Biochemist: The target is a tetratricopeptide repeat protein from Acaryochloris.

Target sequence: MFSSRPTQWILSTTFLVSSLALVGCQSIQARPNSDSSQTNPAAILQPGKNQSQDYLMTGIQKAFTEDYVGAIEAYDLAIQLTTSNSEVYYNRGVAYFSIGQTDNAIKDFNRAIELTPTMAEAYGNRGTIRLLMNDRQGALSDFQTAAQLFDAQEDHTSANMMRGLIEQNKTQPL

Starting minibinder: MKKKKYELYFWNPKEAVDFVKEQIREELEELGVDDDEDVEIVEEEDEGLRPGQALIKVIYEVEEEE

Structure prediction before any mutation:
């Protein structure tokens, strides 16, 4: 009946995200709903990066419609145009995890971290996945790094969550 | 018989929340935490979240013998 997991709320968040896409795409005026290559001044300055950003947005939109295979294909195209956008790898890592491809998710979080070593969320996510895969020492190392990065970014709430995970898992993790 | 609580966290774009929740539940089930009453998965508020992101908090319980 629901053999694929079509998340109906993805459609509703897709329609609500037009202003979030502006914020999530930094301060660059990403187009919410059109051929956007001609109207974004920052996009004009970096033509190859502009096209890669369009594929990133396509992938996000396909994830909104529960087409994670299509989302991953769009992220793949973004990567073929530029390999330096850590946000593309981060989003593809989440998509891979969402469809149960945990090894590929870790590889993509690794790449996001390599490109942006201060992306605290990528360490936190990799640590959680490592814990679920019974790699306790790798998870603890990631939580430690995430805590330091969250503190440096003044997200002390997330830093405290990471420290709590470190304490929880010092002796007897799941 | 005693239940002990554990936590996990995951950051994701808001559009992925339901799928991430489902995948985490499947991972916990493979680890033997398969009673729905023993798993709570919620979206957590955090003022430090980047725009467009969500934070998933997972609380799960494991029975331990004394």
């Amino acid at each position: 009946m629901f053999s694929s997991r079509p998340t109906q709320w993805i459609l509703s968040t897709t329609f609500l995200v037009s202003s979030l896409a502006l914020v999530g795409c930094q301060s660059i005026q990403a187009r919410p709903n059109s051929d956007s290559s001609q109207t974004n001044p920052a996009a004009i300055l970096q033509p190859g990066k502009n096209q890669s950003q369009d594929y990133l947005m396509t992938g996000i939109q396909k994830a909104f419609t529960e087409d994670y295979v299509g989302a991953i294909e769009a992220y793949d195209l973004a990567i073929q145009l530029t390999t330096s956008n850590s946000e593309v790898y981060y989003n593809r890592g989440v998509a891979y995890f969402s469809i149960g491809q945990t090894d590929n998710a870790i590889k993509d979080f690794n790449r996001a971290i390599e490109l942006t070593p201060t992306m605290a969320e990528a360490y936190g996510n990799r640590g959680t996945i490592r814990l679920l895969m019974n790699d306790r020492q790798g998870a603890l190392s990631d939580f430690q790094t995430a805590a330091q990065l969250f503190d440096a970014q003044e997200d002390h709430t997330s830093a405290n969550m990471m420290r709590g995970l470190i304490e929880q898992n010092k002796t007897q993790p799941l | 018989m005693k239940k002990k609580k554990y936590e996990l966290y995951f950051w994701n774009p808001k559009e992925a929340v339901d799928f991430v929740k489902e995948q985490i539940r499947e991972e916990l089930e493979e680890l033997g935490v398969d009673d729905d009453e023993d798993v709570e998965i919620v979206e957590e508020e955090d003022e430090g979240l980047r725009p467009g992101q969500a934070l998933i908090k997972v609380i799960y319980e494991v029975e331990e013998e004394e």

Structural biologist: All structures and outcomes here are computed, not measured by experiment.

Biochemist: Which way does the binder replacement pair W11T+I24F shift predicted affinity?

Structural biologist: Sharply downward, so the starting design remains the reference. W11, on the first strand, lies against target E121, G124, N125, F150 and M162, while helix residue I24 meets target F97. Threonine probably leaves the tryptophan's space unfilled, but the design has no reliable pose to confirm that.

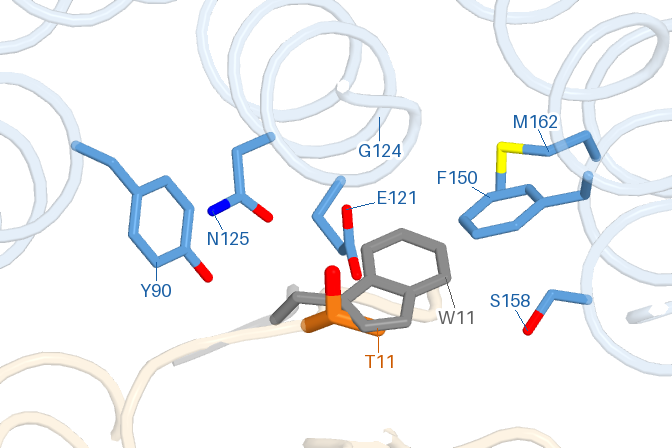
W11T overlaid on the earlier pose near target Y90, N125, F150 and M162, with the old side chain gray, the new orange and target residues blue. These views use one predicted model apiece and draw its polar contacts as dashes; a bond that most other predictions lack is treated as absent in the text.

Biochemist: Is F19W+Q53M an upgrade over the reference?

Structural biologist: It's a predicted sideways move, and isn't kept. In the helix, W19 trades contact with target E66 for S98 and adds a hydrogen bond to Y68. On the third strand, M53 still touches target Y90 but loses glutamine's hydrogen bond. The changes may offset each other.

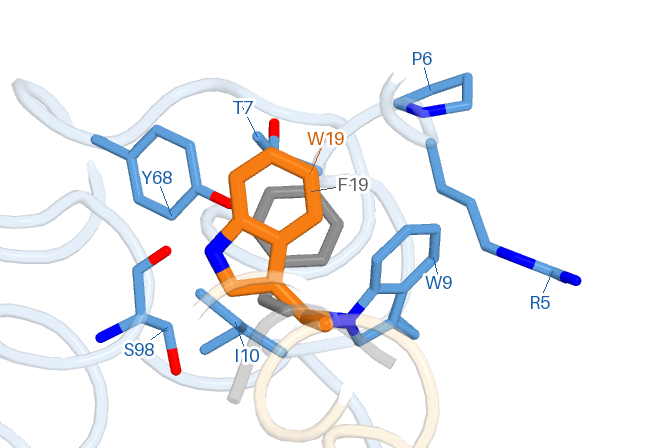
F19W with target Y68 and S98.

Biochemist: How is binding affected by N12T+E44D?

Structural biologist: Hardly at all in the prediction, so the reference stands. T12 only grazes target V94, where asparagine rested, and the shorter loop residue D44 no longer reaches target M161. Those contacts seem dispensable.

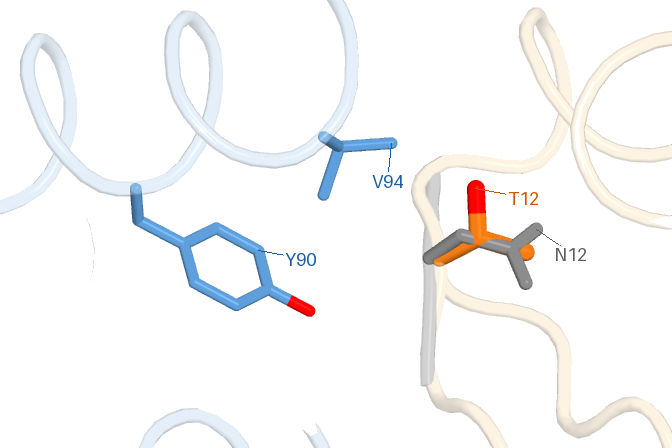
N12T with target Y90 and V94.

Biochemist: Is K14P+D46N going to bind worse?

Structural biologist: No, about equally by prediction, and it isn't kept. Position 14 has no lasting target contact either way. In the loop, N46 removes a negative charge near target D155 and still hydrogen-bonds to S158, but loses contact with T157.

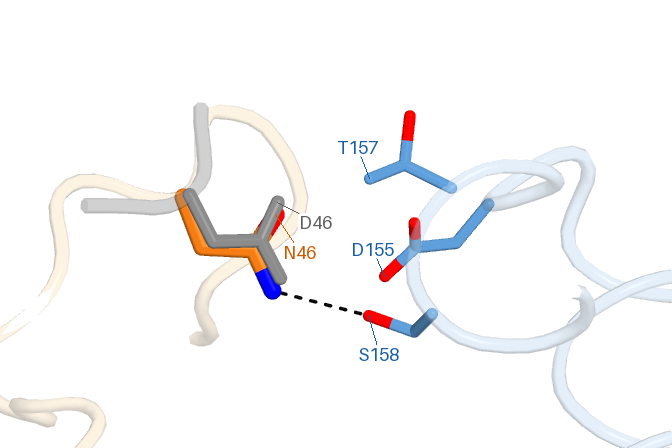
D46N with target D155, T157 and S158.

Biochemist: Which direction do you predict for F10M+W11T?

Structural biologist: Steeply downward, with no trustworthy pose. Binder F10 normally sits among target V94, F97, F109, N125, T128 and I129, a largely hydrophobic pocket. Removing both neighbouring aromatics probably strips out the main anchor, though their shares can't be separated.

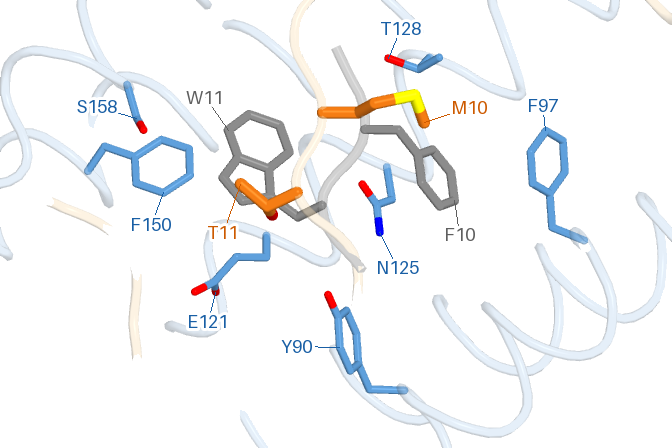
F10M+W11T overlaid on the earlier pose near target Y90, F97, N125 and F150.

Biochemist: Does D18Y improve on the reference?

Structural biologist: No, it's a predicted downgrade. Neither aspartate nor tyrosine at this helix position holds a steady contact with the target, so the contacts don't explain it.

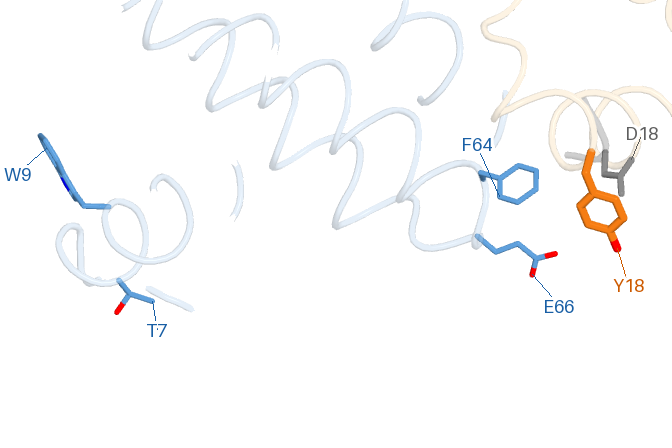
D18Y with target F64 and E66.

Biochemist: What does D18K+E29K do to binding?

Structural biologist: It improves predicted binding and becomes the reference. K18 forms a salt bridge with target E66, while helix position 29 stays out of contact. The bridge is a plausible cause, although both replacements also make the binder less negative, which may suit the target's acidic patches.

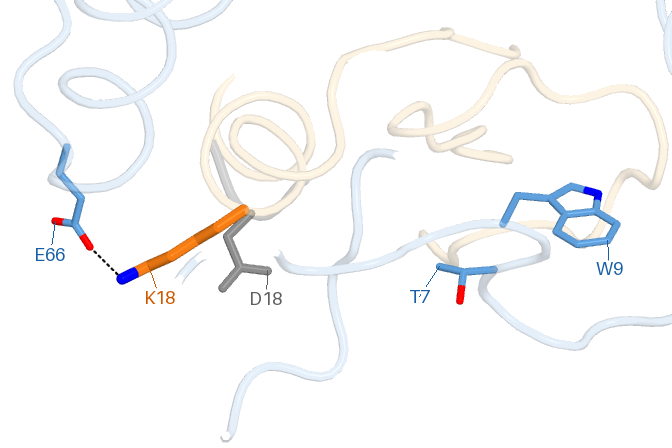
D18K with target T7, W9 and E66.

Biochemist: Will E27L bind worse?

Structural biologist: Yes, far worse in the model. Leucine touches target F97 and L132 from the helix, just as glutamate did, and would seem to suit them. Elsewhere, binder E44 leaves target M161 and binder Q53 loses its hydrogen bond to target Y90. A subtle reseating may be responsible, but the local contacts offer no explanation.

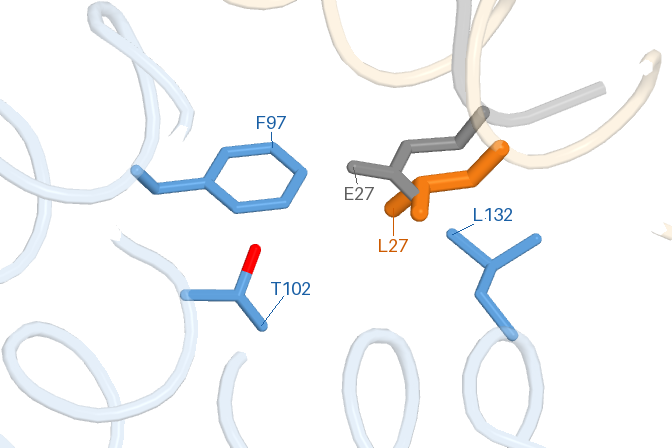
E27L with target F97, T102 and L132.

Biochemist: Where does F19A send affinity?

Structural biologist: Upward, by prediction, and this is the new reference. Alanine keeps the contact with target Y68 and gives up E66, while binder Y6 gains a hydrogen bond to target Q172. The ring appears unnecessary. A small residue may let the binder settle better, although tryptophan was tolerated here alongside Q53M.

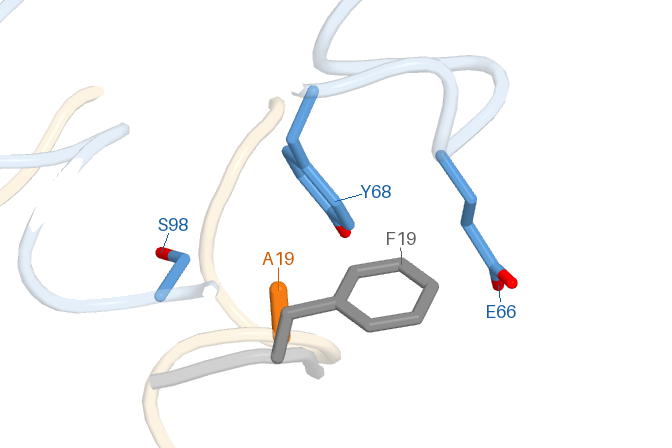
F19A with target E66, Y68 and S98.

Biochemist: Is F10I+K18D a step up?

Structural biologist: No, a large predicted step down. I10 retains only target F97 and N125 from the pocket, and D18 puts a negative charge beside target E66 in place of the salt bridge. Either could hurt.

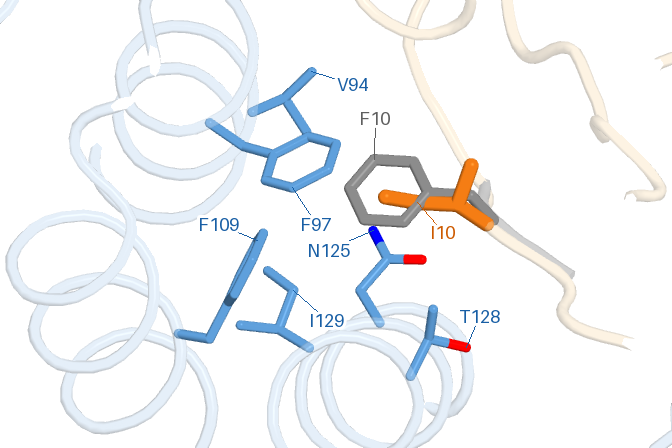
F10I with target V94, F97, F109, N125, T128 and I129.

Biochemist: How does binding respond to R50F?

Structural biologist: Negatively, in the prediction. Loop residue R50 forms salt bridges with target E87 and E121. Phenylalanine rests against target E87, Y90 and M119, but that apparently can't make up for the charge pairing.

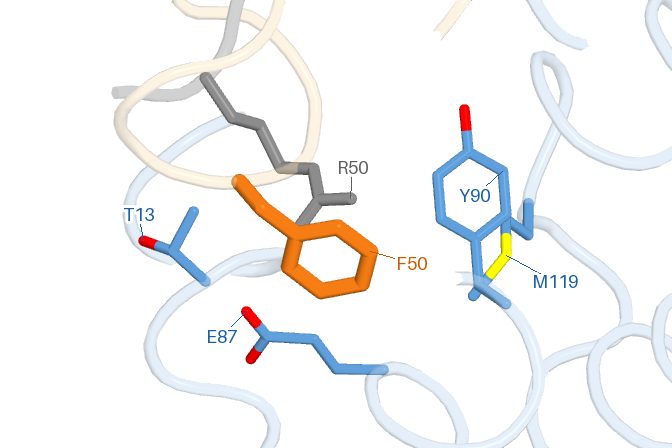
R50F with target E87, Y90 and M119, the old binder overlaid on the new pose.

Biochemist: Should F10V+E45D bind worse?

Structural biologist: Yes, it's predicted to be much worse. Valine merely brushes target N125 and T128, leaving the pocket largely empty. Loop residue E45 only skimmed target T157 before aspartate lost that contact, so position 10 is the likelier cause.

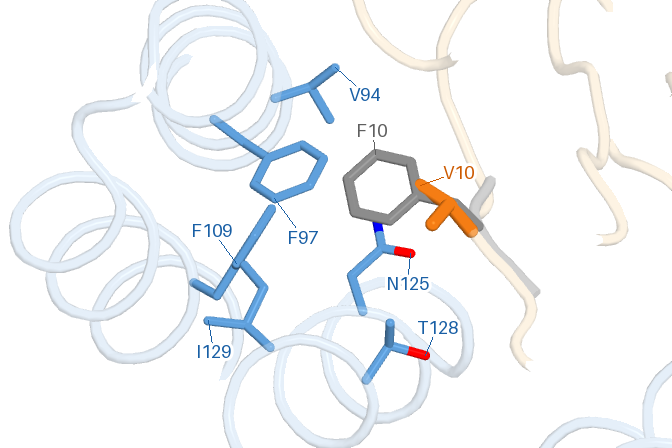
F10V with target V94, F97, F109, N125, T128 and I129.

Biochemist: Predict the direction for K4L+N12Q.

Structural biologist: Affinity likely drops a long way. On the first strand, L4 loses a faint contact with target Q172, and Q12 only grazes target Y90 and V94. The binder shifts, breaking the salt bridge from its K18 to target E66. Since threonine was tolerated at 12, glutamine's length may be the trouble, but neither replacement is isolated.

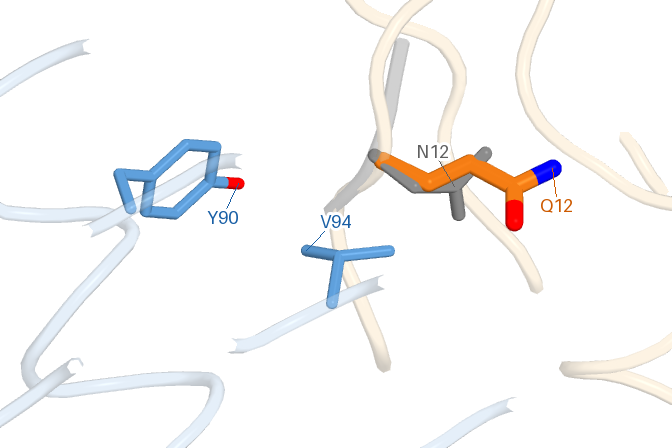
N12Q with target Y90 and V94.

Biochemist: Is V20N+Q53F an upgrade?

Structural biologist: No, a major predicted downgrade. Helix residue V20 lightly touched target V94, F97 and S98; asparagine lies against F97 and hydrogen-bonds to S98. F53 meets target Y90 without the former hydrogen bond. Methionine also lacked that bond and was tolerated, so I suspect the ring's bulk or a polar group at 20 in greasy surroundings.

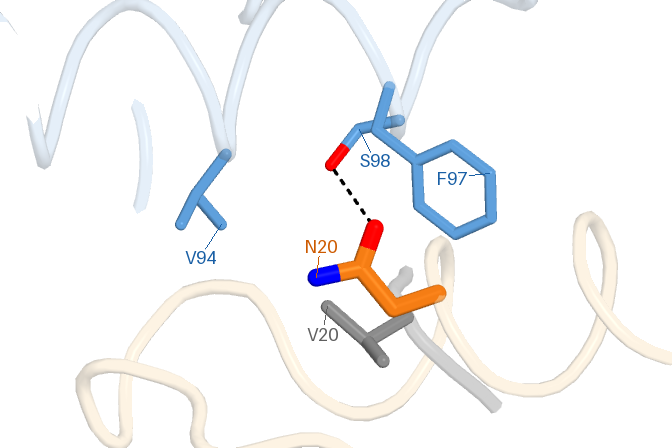
V20N with target V94, F97 and S98.

Biochemist: How is binding affected by R50N?

Structural biologist: Very negatively, as modelled. Asparagine hydrogen-bonds to target E121, but both salt bridges disappear. Together with R50F, this suggests that the acidic pair wants a long, positively charged partner.

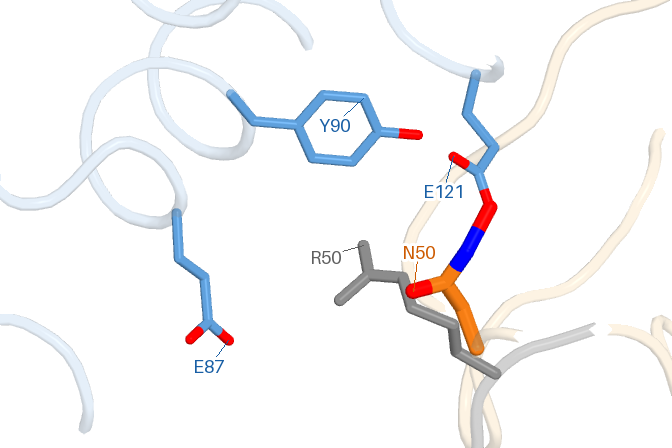
R50N with target E87, Y90 and E121.

Biochemist: Is Y6P+E27P going to bind worse?

Structural biologist: Yes, far worse by prediction. P6 keeps target Q168 but loses Q172, and P27 keeps target L132 but loses F97. Proline also lacks a backbone NH, so it may distort both the first strand and the helix.

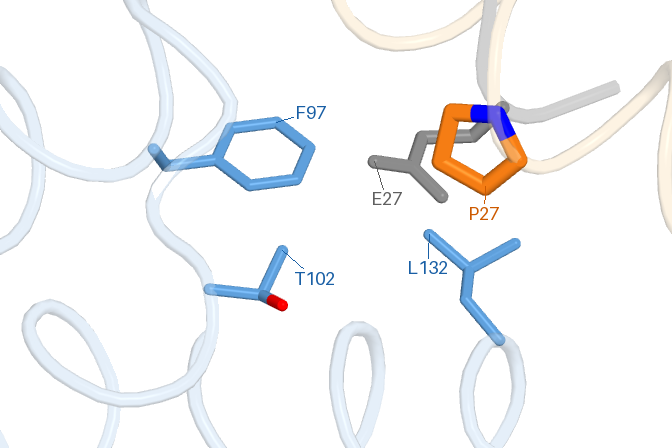
E27P with target F97, T102 and L132.

Biochemist: Which way does F10Y+V20L move affinity?

Structural biologist: Strongly downward, in the prediction. Y10 keeps target F97, N125 and I129 but loses V94, F109 and T128, while L20 presses more closely on target F97. The added hydroxyl may fit the pocket poorly, or the larger leucine may displace the binder.

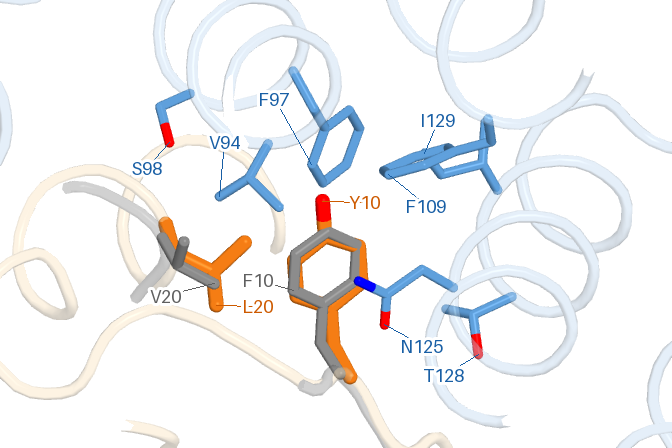
F10Y+V20L with target V94, F97, F109, N125 and I129.

Biochemist: Does E7P+Q53R beat the reference?

Structural biologist: No, it's predicted to fall far behind, with no dependable pose. Binder E7 made a backbone hydrogen bond to target Q168, and binder Q53 bonded to target Y90. Proline could disrupt the strand and arginine could crowd Y90, but both ideas are conjecture.

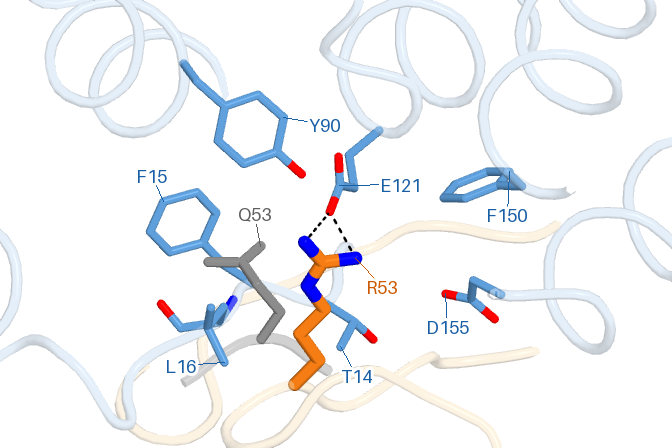
Q53R with target Y90, E121, F150 and D155.

Biochemist: What does D46N+G48K do to binding?

Structural biologist: It helps predicted binding, and both replacements are kept. N46 hydrogen-bonds to target D155 and S158, where aspartate faced a like charge. K48 lies against target E154 and D155, whereas glycine only grazed D155. D46N made little difference alongside K14P, so lysine or the combination may matter, probably by complementing this acidic loop.

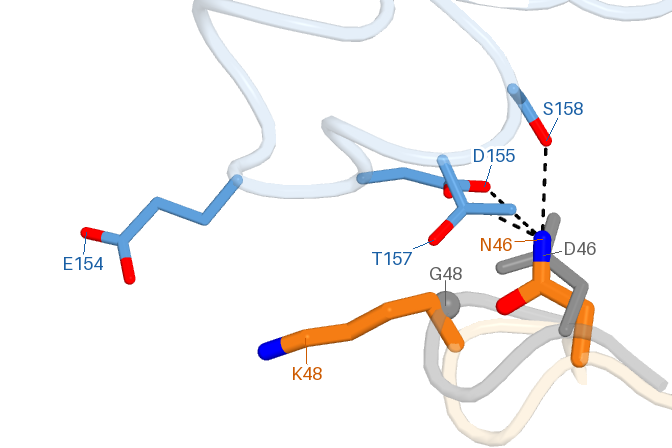
D46N+G48K with target E154, D155, T157 and S158.

Biochemist: Which design is best overall?

Structural biologist: That last one, carrying D18K+F19A+E29K+D46N+G48K. It has a confidently modelled interface and is predicted to bind far better than the start.

Final sequence: MKKKKYELYFWNPKEAVKAVKEQIREELKELGVDDDEDVEIVEEENEKLRPGQALIKVIYEVEEEE

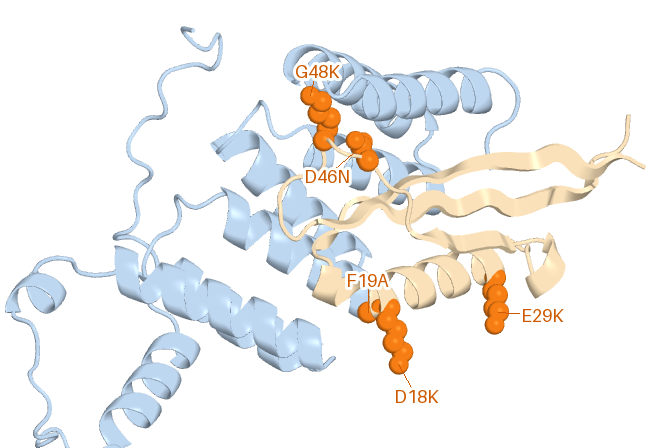
The final complex, with the target pale blue, the binder pale orange and side chains that differ from the start as orange spheres.

Biochemist: So what does this target want from a binder?

Structural biologist: The predictions favor an aromatic anchor on the first strand: F10 in the pocket around target V94, F97, F109 and I129, and W11 against target F150 and M162. Every design altering either fared far worse, though always with a second replacement. Binder E7, Y9 and W11 add backbone hydrogen bonds, while L8 and Y9 cover hydrophobic surface.

Around that core, they favor positive side chains facing the target's acids: R50 at E87 and E121, K18 at E66, and K48 by E154 and D155, with neutral N46 alongside. In the helix, they favor small alanine at 19 and keeping V20 and E27.

They argue against shrinking the anchor residues, removing the charge at 50, placing aspartate opposite target acids, and putting proline into the contacting strand or mid-helix. Added hydrophobicity alone is no guarantee, as E27L and R50F suggest.